Designing an antibody Fv against a sigma-70 region 2 domain protein

A tyrosine on a helix, with a glutamate one turn away and a leucine-bearing loop just beyond, marks this site on a bacterial RNA polymerase sigma-70 region 2 domain-containing protein. All structures and binding effects here are computed, not measured in a laboratory.

Target: MSRGDEAAFRDLLARYRSTMYETAYAALLDPEQVDATVADAFAEARRTAAGFLDSLGSVSGWLTHLTRLCIAARRRSGRPAT

Starting Fv: VH: EVKLLESGGGLVKPGGSLKLSCTASGIDFGLRVMSWVRQIPEKRLEWVASIFPTGNTHYPDSVAGRFTISRDNVRNILYLQMSSLRSEDTALYYCARDKTFDYWGQGTLVTVSS VL: DIVMTQAAFSNPVTLGTSASISCRSTKSVVNEYGITNLYWYLQKPGQSPQLLIYQLSNRASGVPNRFSSSGSGTDFTLRISRVEAEDVGVYYCAQISYDSVTFGGGTKLEIK

The two are predicted to dock like this:
């Protein structure tokens, strides 16, 4: 991945961070778990970006979906944010 | 270490306006949800407003349209602009961190009386 | 709105014994992820409230383990083992969701 691609991807995620934050906050009401969940969702977004960018899907819908998956995964593990 | 300090309370007539301030130190203020909670003297607690780091705001129906929460993330100051005040708004107003209120200030008293 | 109900007074307790404080909600406070959003606060005389318990059973930082909380989706109990003089005050339960917060009326703990 070129430096330009990385910077563009980082800028994309920055634009949608507030939406992901509020989605996680609505479920968790714990700021540290929220921050950890958003970080997990960013990491998953990086892993799946190529597949998404080849589609016509909504960026907001995609990132909200990933955030919800990360909420569910964190609740199944029972792990606190640290 | 965390310090929340409210100010701006006082006596005001019904229909009047008042602006409360809360200075915050010892926290990453710009990264936190901040809230106002009021306590009617010798009675219950009532949530009044919350503001997200993004500027999104939430209010209960009892104050919606009359109160406006805002924040200055440079100076770490939380505000509550109160308008169309009523006698039932008389209370001790607390600044609190997050929507779970894990830290509270000392409160500033607002009295609405004719 | 969800109404949170508490008795205004607990039975007075002897220092060193256990106390229980009840709270009831009109609707379940369990969200779609199975999190029970029930919170407990203590207001000691002359002080601001302080968080004791979050999400049903988790103690806030610095809260002694003699405080515990349990319950169902609508009926909740705060237990204080080995009550100390500094435990005197008013205990509030609350439900907290993304767009709503409601508090119980508070229960005063008294020492005999």
């Amino acid at each position: 991945m070129s430096r330009g691609d990385e910077a563009a991807f980082r800028d994309l995620l920055a634009r949608y961070r507030s939406t992901m934050y509020e989605t996680a906050y609505a479920a968790l009401l714990d700021p540290e778990q929220v921050d950890a969940t958003v970080a997990d969702a960013f990491a998953e977004a990086r892993r799946t970006a190529a597949g998404f960018l080849d589609s016509l899907g909504s960026v907001s819908g995609w990132l909200t979906h990933l955030t919800r998956l990360c909420i569910a995964a964190r609740r199944r593990s029972g792990r606190p944010a640290t | 270490e965390v310090k929340l300090l409210e100010s701006g309370g006082g006596l005001v007539k019904p229909g009047g306006s008042l602006k409360l301030s809360c200075t915050a130190s010892g926290i990453d203020f710009g990264l936190r949800v901040m809230s106002w909670v009021r306590q009617i003297p010798e009675k219950r607690l009532e949530w009044v407003a919350s503001i997200f780091p993004t500027g999104n705001t939430h209010y209960p129906d009892s104050v919606a349209g009359r109160f406006t929460i805002s924040r200055d993330n440079v100076r770490n100051i939380l505000y509550l602009q109160m308008s169309s005040l009523r006698s039932e708004d008389t209370a001790l107003y607390y600044c609190a961190r997050d929507k779970t209120f894990d830290y509270w200030g000392q409160g500033t008293l607002v009295t609405v009386s004719s | 709105d969800i109404v949170m109900t508490q008795a205004a007074f607990s039975n007075p307790v002897t220092l060193g014994t256990s106390a229980s404080i009840s709270c009831r909600s009109t609707k379940s406070v369990v969200n779609e992820y199975g999190i029970t959003n029930l919170y407990w606060y203590l207001q000691k005389p002359g002080q601001s409230p302080q968080l004791l318990i979050y999400q049903l059973s988790n103690r806030a930082s610095g809260v002694p383990n003699r405080f515990s909380s349990s319950g169902s989706g609508t009926d909740f109990t705060l237990r204080i083992s080995r009550v100390e003089a500094e435990d005197v005050g008013v205990y509030y339960c609350a439900q907290i969701s993304y767009d709503s917060v409601t508090f119980g009326g508070g229960t005063k703990l008294e020492i005999k």

Binder residues carry H: or L: for the heavy or light chain, and target residues have no prefix. Numbering is sequential along each chain, not by an antibody scheme. Each mutant is made from and compared with the parent, the best design so far.

1. What does H:N56D do in CDR-H2? Prediction: it is expected to reduce affinity. The asparagine hydrogen-bonds to E22. Aspartate is similar in shape but loses that bond and sets a negative charge beside the glutamate, so repulsion is the likely cause.

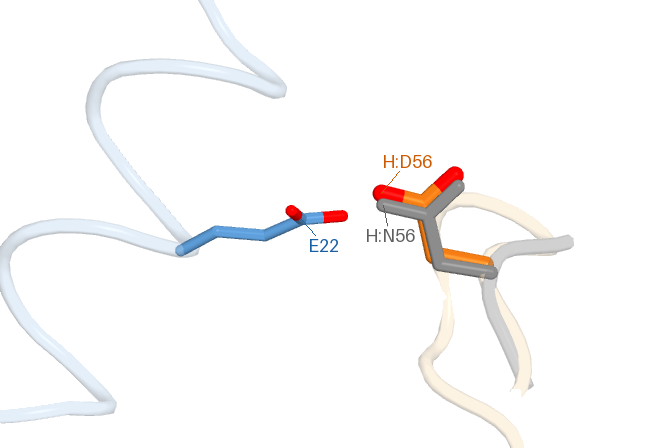
H:N56D beside E22, with the old side chain gray, the new one orange and target residues blue. Dashes in these pictures mark polar contacts in a single prediction; the discussion ignores those that don't recur across predictions.

2. How does L:N31F/L:I35L/L:Y39T fare in CDR-L1? Prediction: it is strongly disfavored by the calculation. In the parent, L:N31 hydrogen-bonds to the A27 backbone, L:I35 rests against L28 and R75, and L:Y39 grazes L29. Phenylalanine cannot make that hydrogen bond, but the mutant has no reliable placement, so the cause stays open.

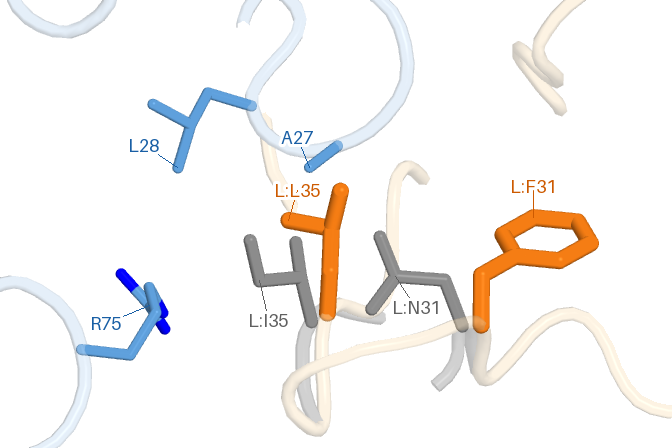
L:I35L and L:N31F laid onto the parent's pose, with A27, L28 and R75.

3. What follows from H:V33Y/H:F52I/L:Q55N? Prediction: the modelled interaction gets much weaker. H:V33 and H:F52 both lie against Y25, the latter also against E22, while L:Q55 bonds to the L28 backbone. Reshaping the surface around Y25 and shortening the glutamine could each hurt, though the new complex is too uncertain to tell.

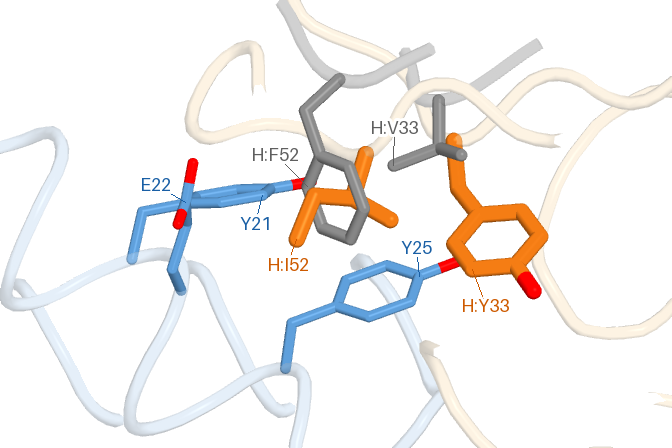
H:F52I and H:V33Y laid onto the parent's pose, with Y21, E22 and Y25.

4. Does H:L31F/H:T100L/L:Y33R help or hurt? Prediction: it is predicted to bind far worse, with no dependable pose. Originally H:L31 brushes Y21, H:T100 meets L29, and L:Y33 covers A27 and I71. Arginine may suit that nonpolar patch poorly, especially near R68 and R75, but its effect is not isolated.

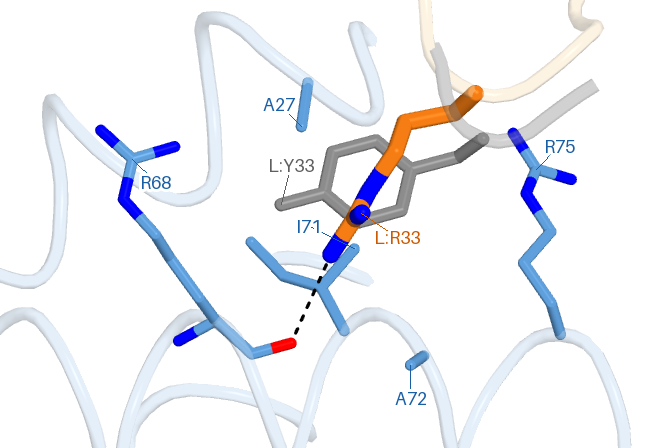
L:Y33R with A27, R68, I71, A72 and R75.

5. What about H:L31V/H:P53Q/L:Y98P? Prediction: the calculation favors it, and it becomes the parent. H:V31 still only skims Y21, and H:Q53 keeps the proline's contact with that ring, which H:F52 now reaches too. In CDR-L3, L:P98 stays against A26 but gives up the tyrosine's hydrogen bond to E22, and H:T54 also loses its bond there. These contacts do not clearly explain the gain.

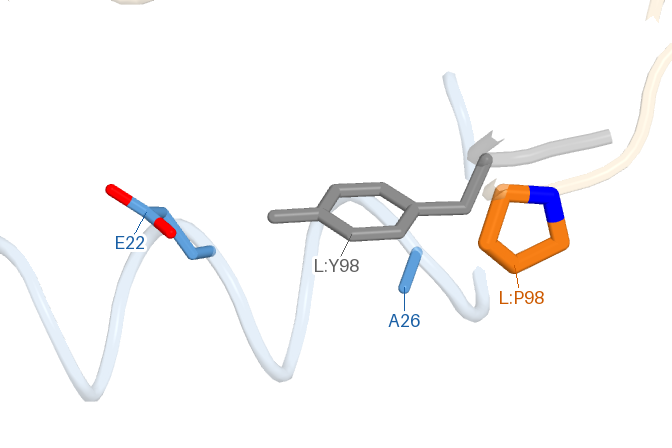
L:Y98P with E22 and A26.

6. How does the charge reversal H:D102K in CDR-H3 fare? Prediction: it is expected to enhance affinity and is carried forward. The aspartate has no steady target contact, whereas lysine forms a salt bridge with E32. The pose shifts: H:R32 gains a salt bridge with D35 and a hydrogen bond to Y25, while H:K99 loses its backbone bond to Y25. Positive charge probably complements this acidic stretch.

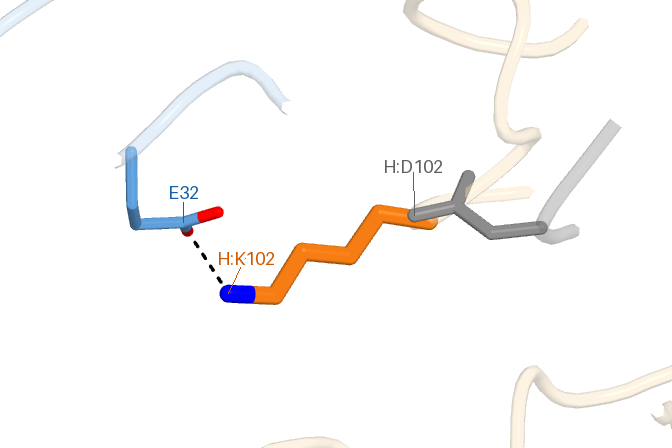
H:D102K with E32.

7. What is the effect of H:D28S/H:F52R/H:D98M/H:K99L? Prediction: a much weaker modelled interaction. H:R52 keeps the phenylalanine's contacts and adds a salt bridge with E22. However, H:S28 drops the salt bridge to R17, H:M98 abandons the aspartate's hydrogen bond to Y25 and its contact with P31, and H:L99 loosens against L29. In the shifted pose, these losses apparently outweigh the new charge pair.

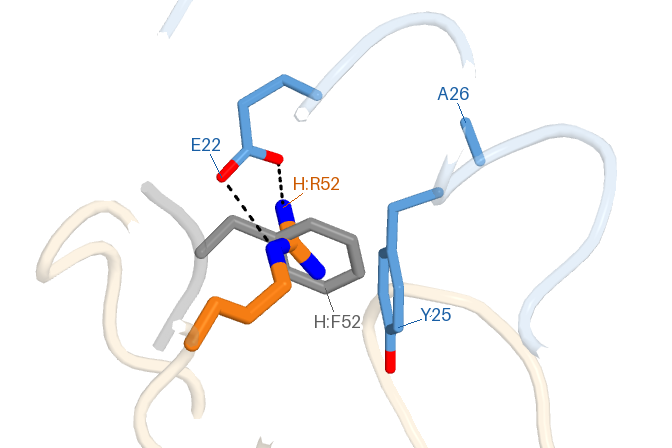
H:F52R with E22, Y25 and A26.

8. What happens with H:D28E/H:V33I/H:D98S/L:Y33W? Prediction: it is heavily disfavored, and its placement is unreliable. In the parent, H:D28 pairs with R17, H:V33 and H:D98 hold Y25, and L:Y33 lies on A27 and I71. Most of these substitutions preserve chemistry while adding bulk, so crowding is plausible, as is loss of the aspartate's bond to Y25.

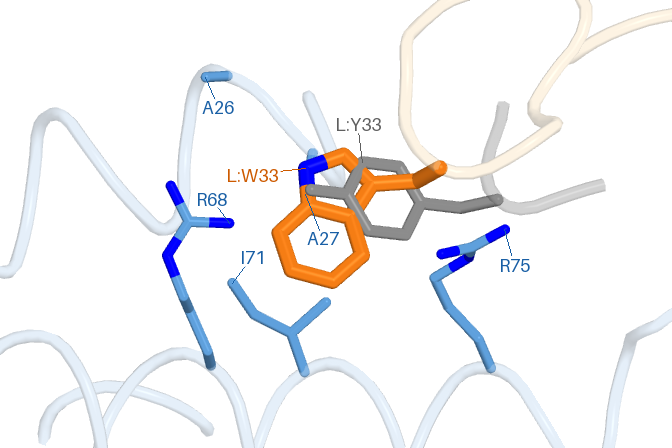
L:Y33W with A26, A27, R68, I71 and R75.

9. What does L:I35F do on its own? Prediction: it is expected to reduce affinity sharply. Phenylalanine touches L28 and R75 just as isoleucine does, yet L:Q55 loses a hydrogen bond to Q33 and H:F52 leaves Y25. The position seems sensitive to shape, with the ring disturbing the fit elsewhere.

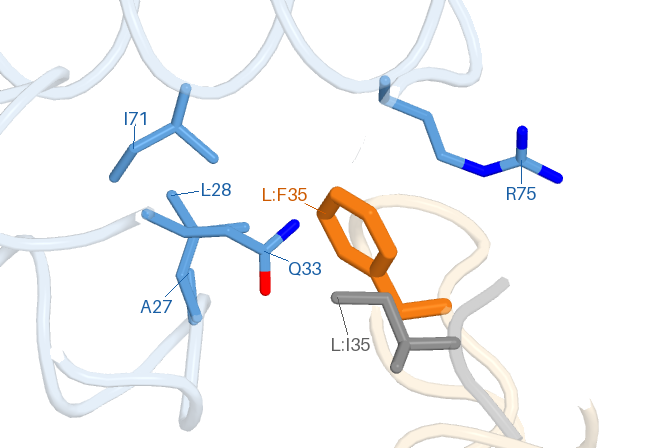
L:I35F with A27, L28, Q33, I71 and R75.

10. How does H:D28N/L:N37H/L:Y39Q compare? Prediction: it is predicted to bind worse. L:H37 turns a glancing contact with L29 into packing against L28 and L29, plus a bond to the A27 backbone, while L:Q39 loses the tyrosine's faint contact with L29. Neutral H:N28 forfeits the R17 salt bridge, and H:R32 releases D35 and Y25. The lost charge pairs may matter more than the added packing.

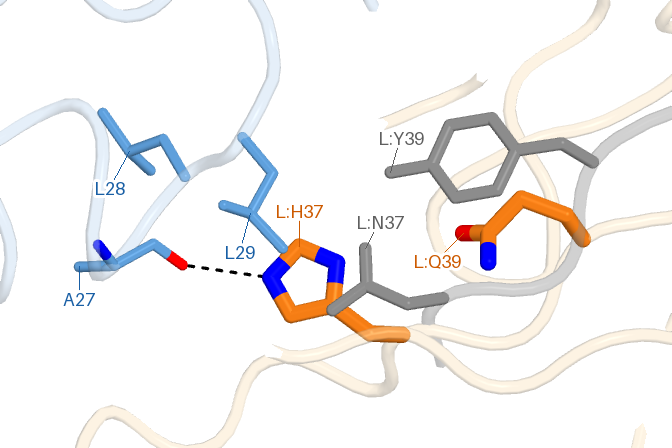
L:N37H and L:Y39Q with A27, L28 and L29.

11. Where does H:V31H/H:K102Y/L:Y54L lead? Prediction: the modelled interaction gets far weaker. Valine lies against R17 and Y21, but histidine only grazes Y21. H:Y102 cannot keep the E32 salt bridge, and framework L:L54 loses the tyrosine's contact with D30. The pose shifts and H:R32 parts from D35, suggesting a looser hold on the acidic stretch.

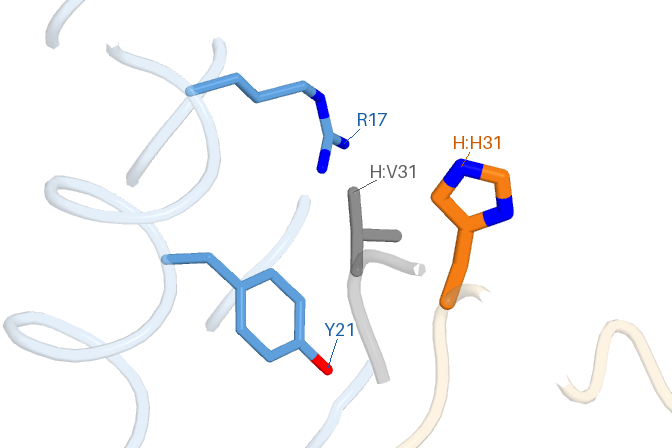
H:V31H with R17 and Y21.

12. What comes of H:F52Y/H:R97G/L:I35L/L:N37M? Prediction: the calculation strongly disfavors it. H:Y52 keeps E22 but loses Y25, L:L35 keeps R75 but loses L28, and H:G97 gives up a light touch on P31. Although L:M37 reaches L28, H:K99 and H:T100 both leave L29. Even conservative swaps may upset the fit, though none is isolated here.

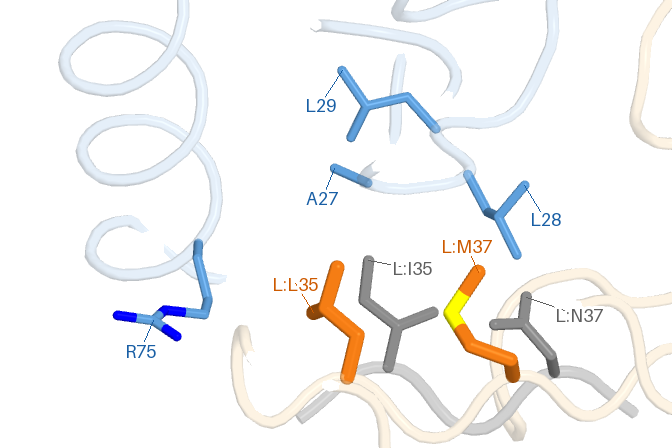
L:I35L and L:N37M with A27, L28, L29 and R75.

13. What does H:R97F/H:K99M/L:N31H/L:I96A do? Prediction: it is predicted to bind better and becomes the parent. H:F97 settles against P31, which arginine only grazes. H:M99 trades the lysine's L29 contact for packing and a backbone hydrogen bond with Y25. Meanwhile L:H31 loses the bond to A27, the smaller L:A96 recedes from L29, and H:K102 no longer pairs with E32. Nonpolar contact from CDR-H3 plausibly outweighs these losses, but the substitutions share the credit.

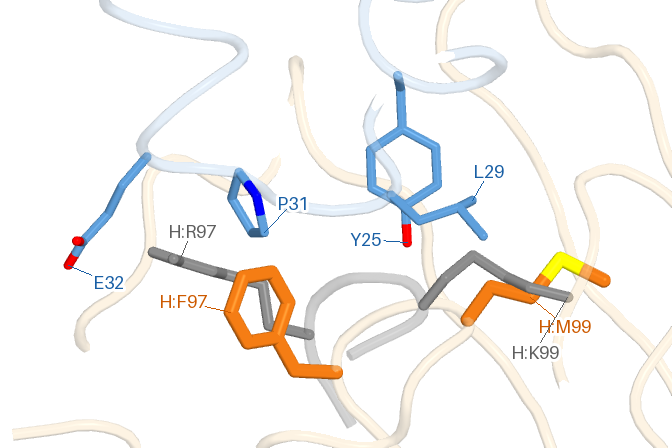
H:K99M and H:R97F with Y25, L29, P31 and E32.

14. What is the effect of H:F52I alone? Prediction: it is expected to reduce affinity. Isoleucine still meets E22 but not Y25, and the backbone bonds from H:Q53 and H:T54 to E22 disappear. Phenylalanine probably both reaches Y25 and helps seat CDR-H2.

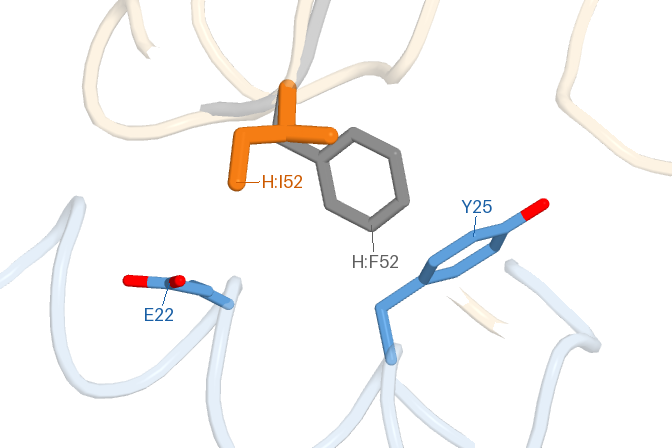
H:F52I with E22 and Y25.

15. How does H:V31L/H:V33I/L:V30L/L:E32D fare? Prediction: it is predicted to bind much worse. In the parent, the heavy-chain valines meet Y21 and Y25, L:V30 has no steady contact, and L:E32 forms a salt bridge with R68. Larger side chains might crowd the tyrosines and aspartate might fall short of R68, but no trustworthy pose settles this.

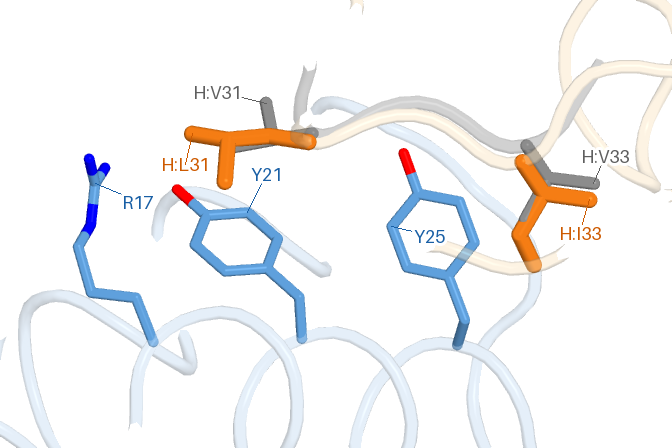
H:V31L and H:V33I with R17, Y21 and Y25.

Mutant 13 is the best design overall, with a confidently modelled interface and far better predicted binding than the start. It carries H:L31V/H:P53Q/H:R97F/H:K99M/H:D102K/L:N31H/L:I96A/L:Y98P.

Final Fv: VH: EVKLLESGGGLVKPGGSLKLSCTASGIDFGVRVMSWVRQIPEKRLEWVASIFQTGNTHYPDSVAGRFTISRDNVRNILYLQMSSLRSEDTALYYCAFDMTFKYWGQGTLVTVSS VL: DIVMTQAAFSNPVTLGTSASISCRSTKSVVHEYGITNLYWYLQKPGQSPQLLIYQLSNRASGVPNRFSSSGSGTDFTLRISRVEAEDVGVYYCAQASPDSVTFGGGTKLEIK

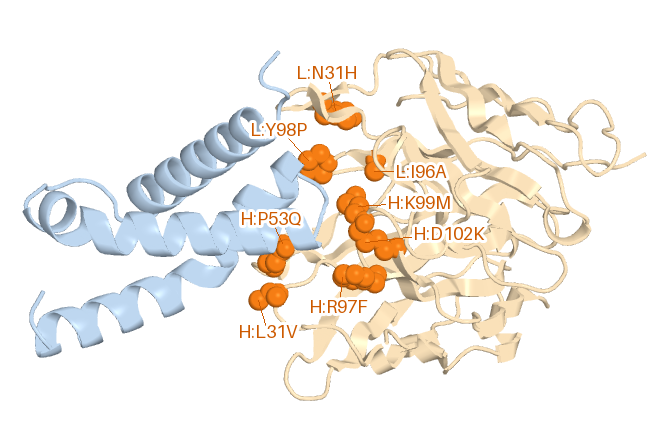
The final complex, with the target pale blue, the binder pale orange and side chains that differ from the start as orange spheres.

The predictions favor a binder that surrounds Y25 with nonpolar side chains (H:V33, H:F52, H:M99) and hydrogen-bonds to it through H:D98. E22 suits neutral donors such as H:T54 and H:N56. Around P31, E32 and D35, the favored designs offer an aromatic H:F97 and positive H:R32 and H:K102. On the light chain, L:Y33 covers A27 and I71, L:I35 fits against L28 and R75, L:Q55 bonds to the L28 backbone, and acidic L:E32 pairs with R68.

The clearest things to avoid, by these calculations, are a negative charge beside E22, phenylalanine in place of L:I35 and isoleucine in place of H:F52. Enlarging H:V33 or replacing H:D28, H:D98 or L:Y33 also looks risky, though each is tested only alongside other substitutions.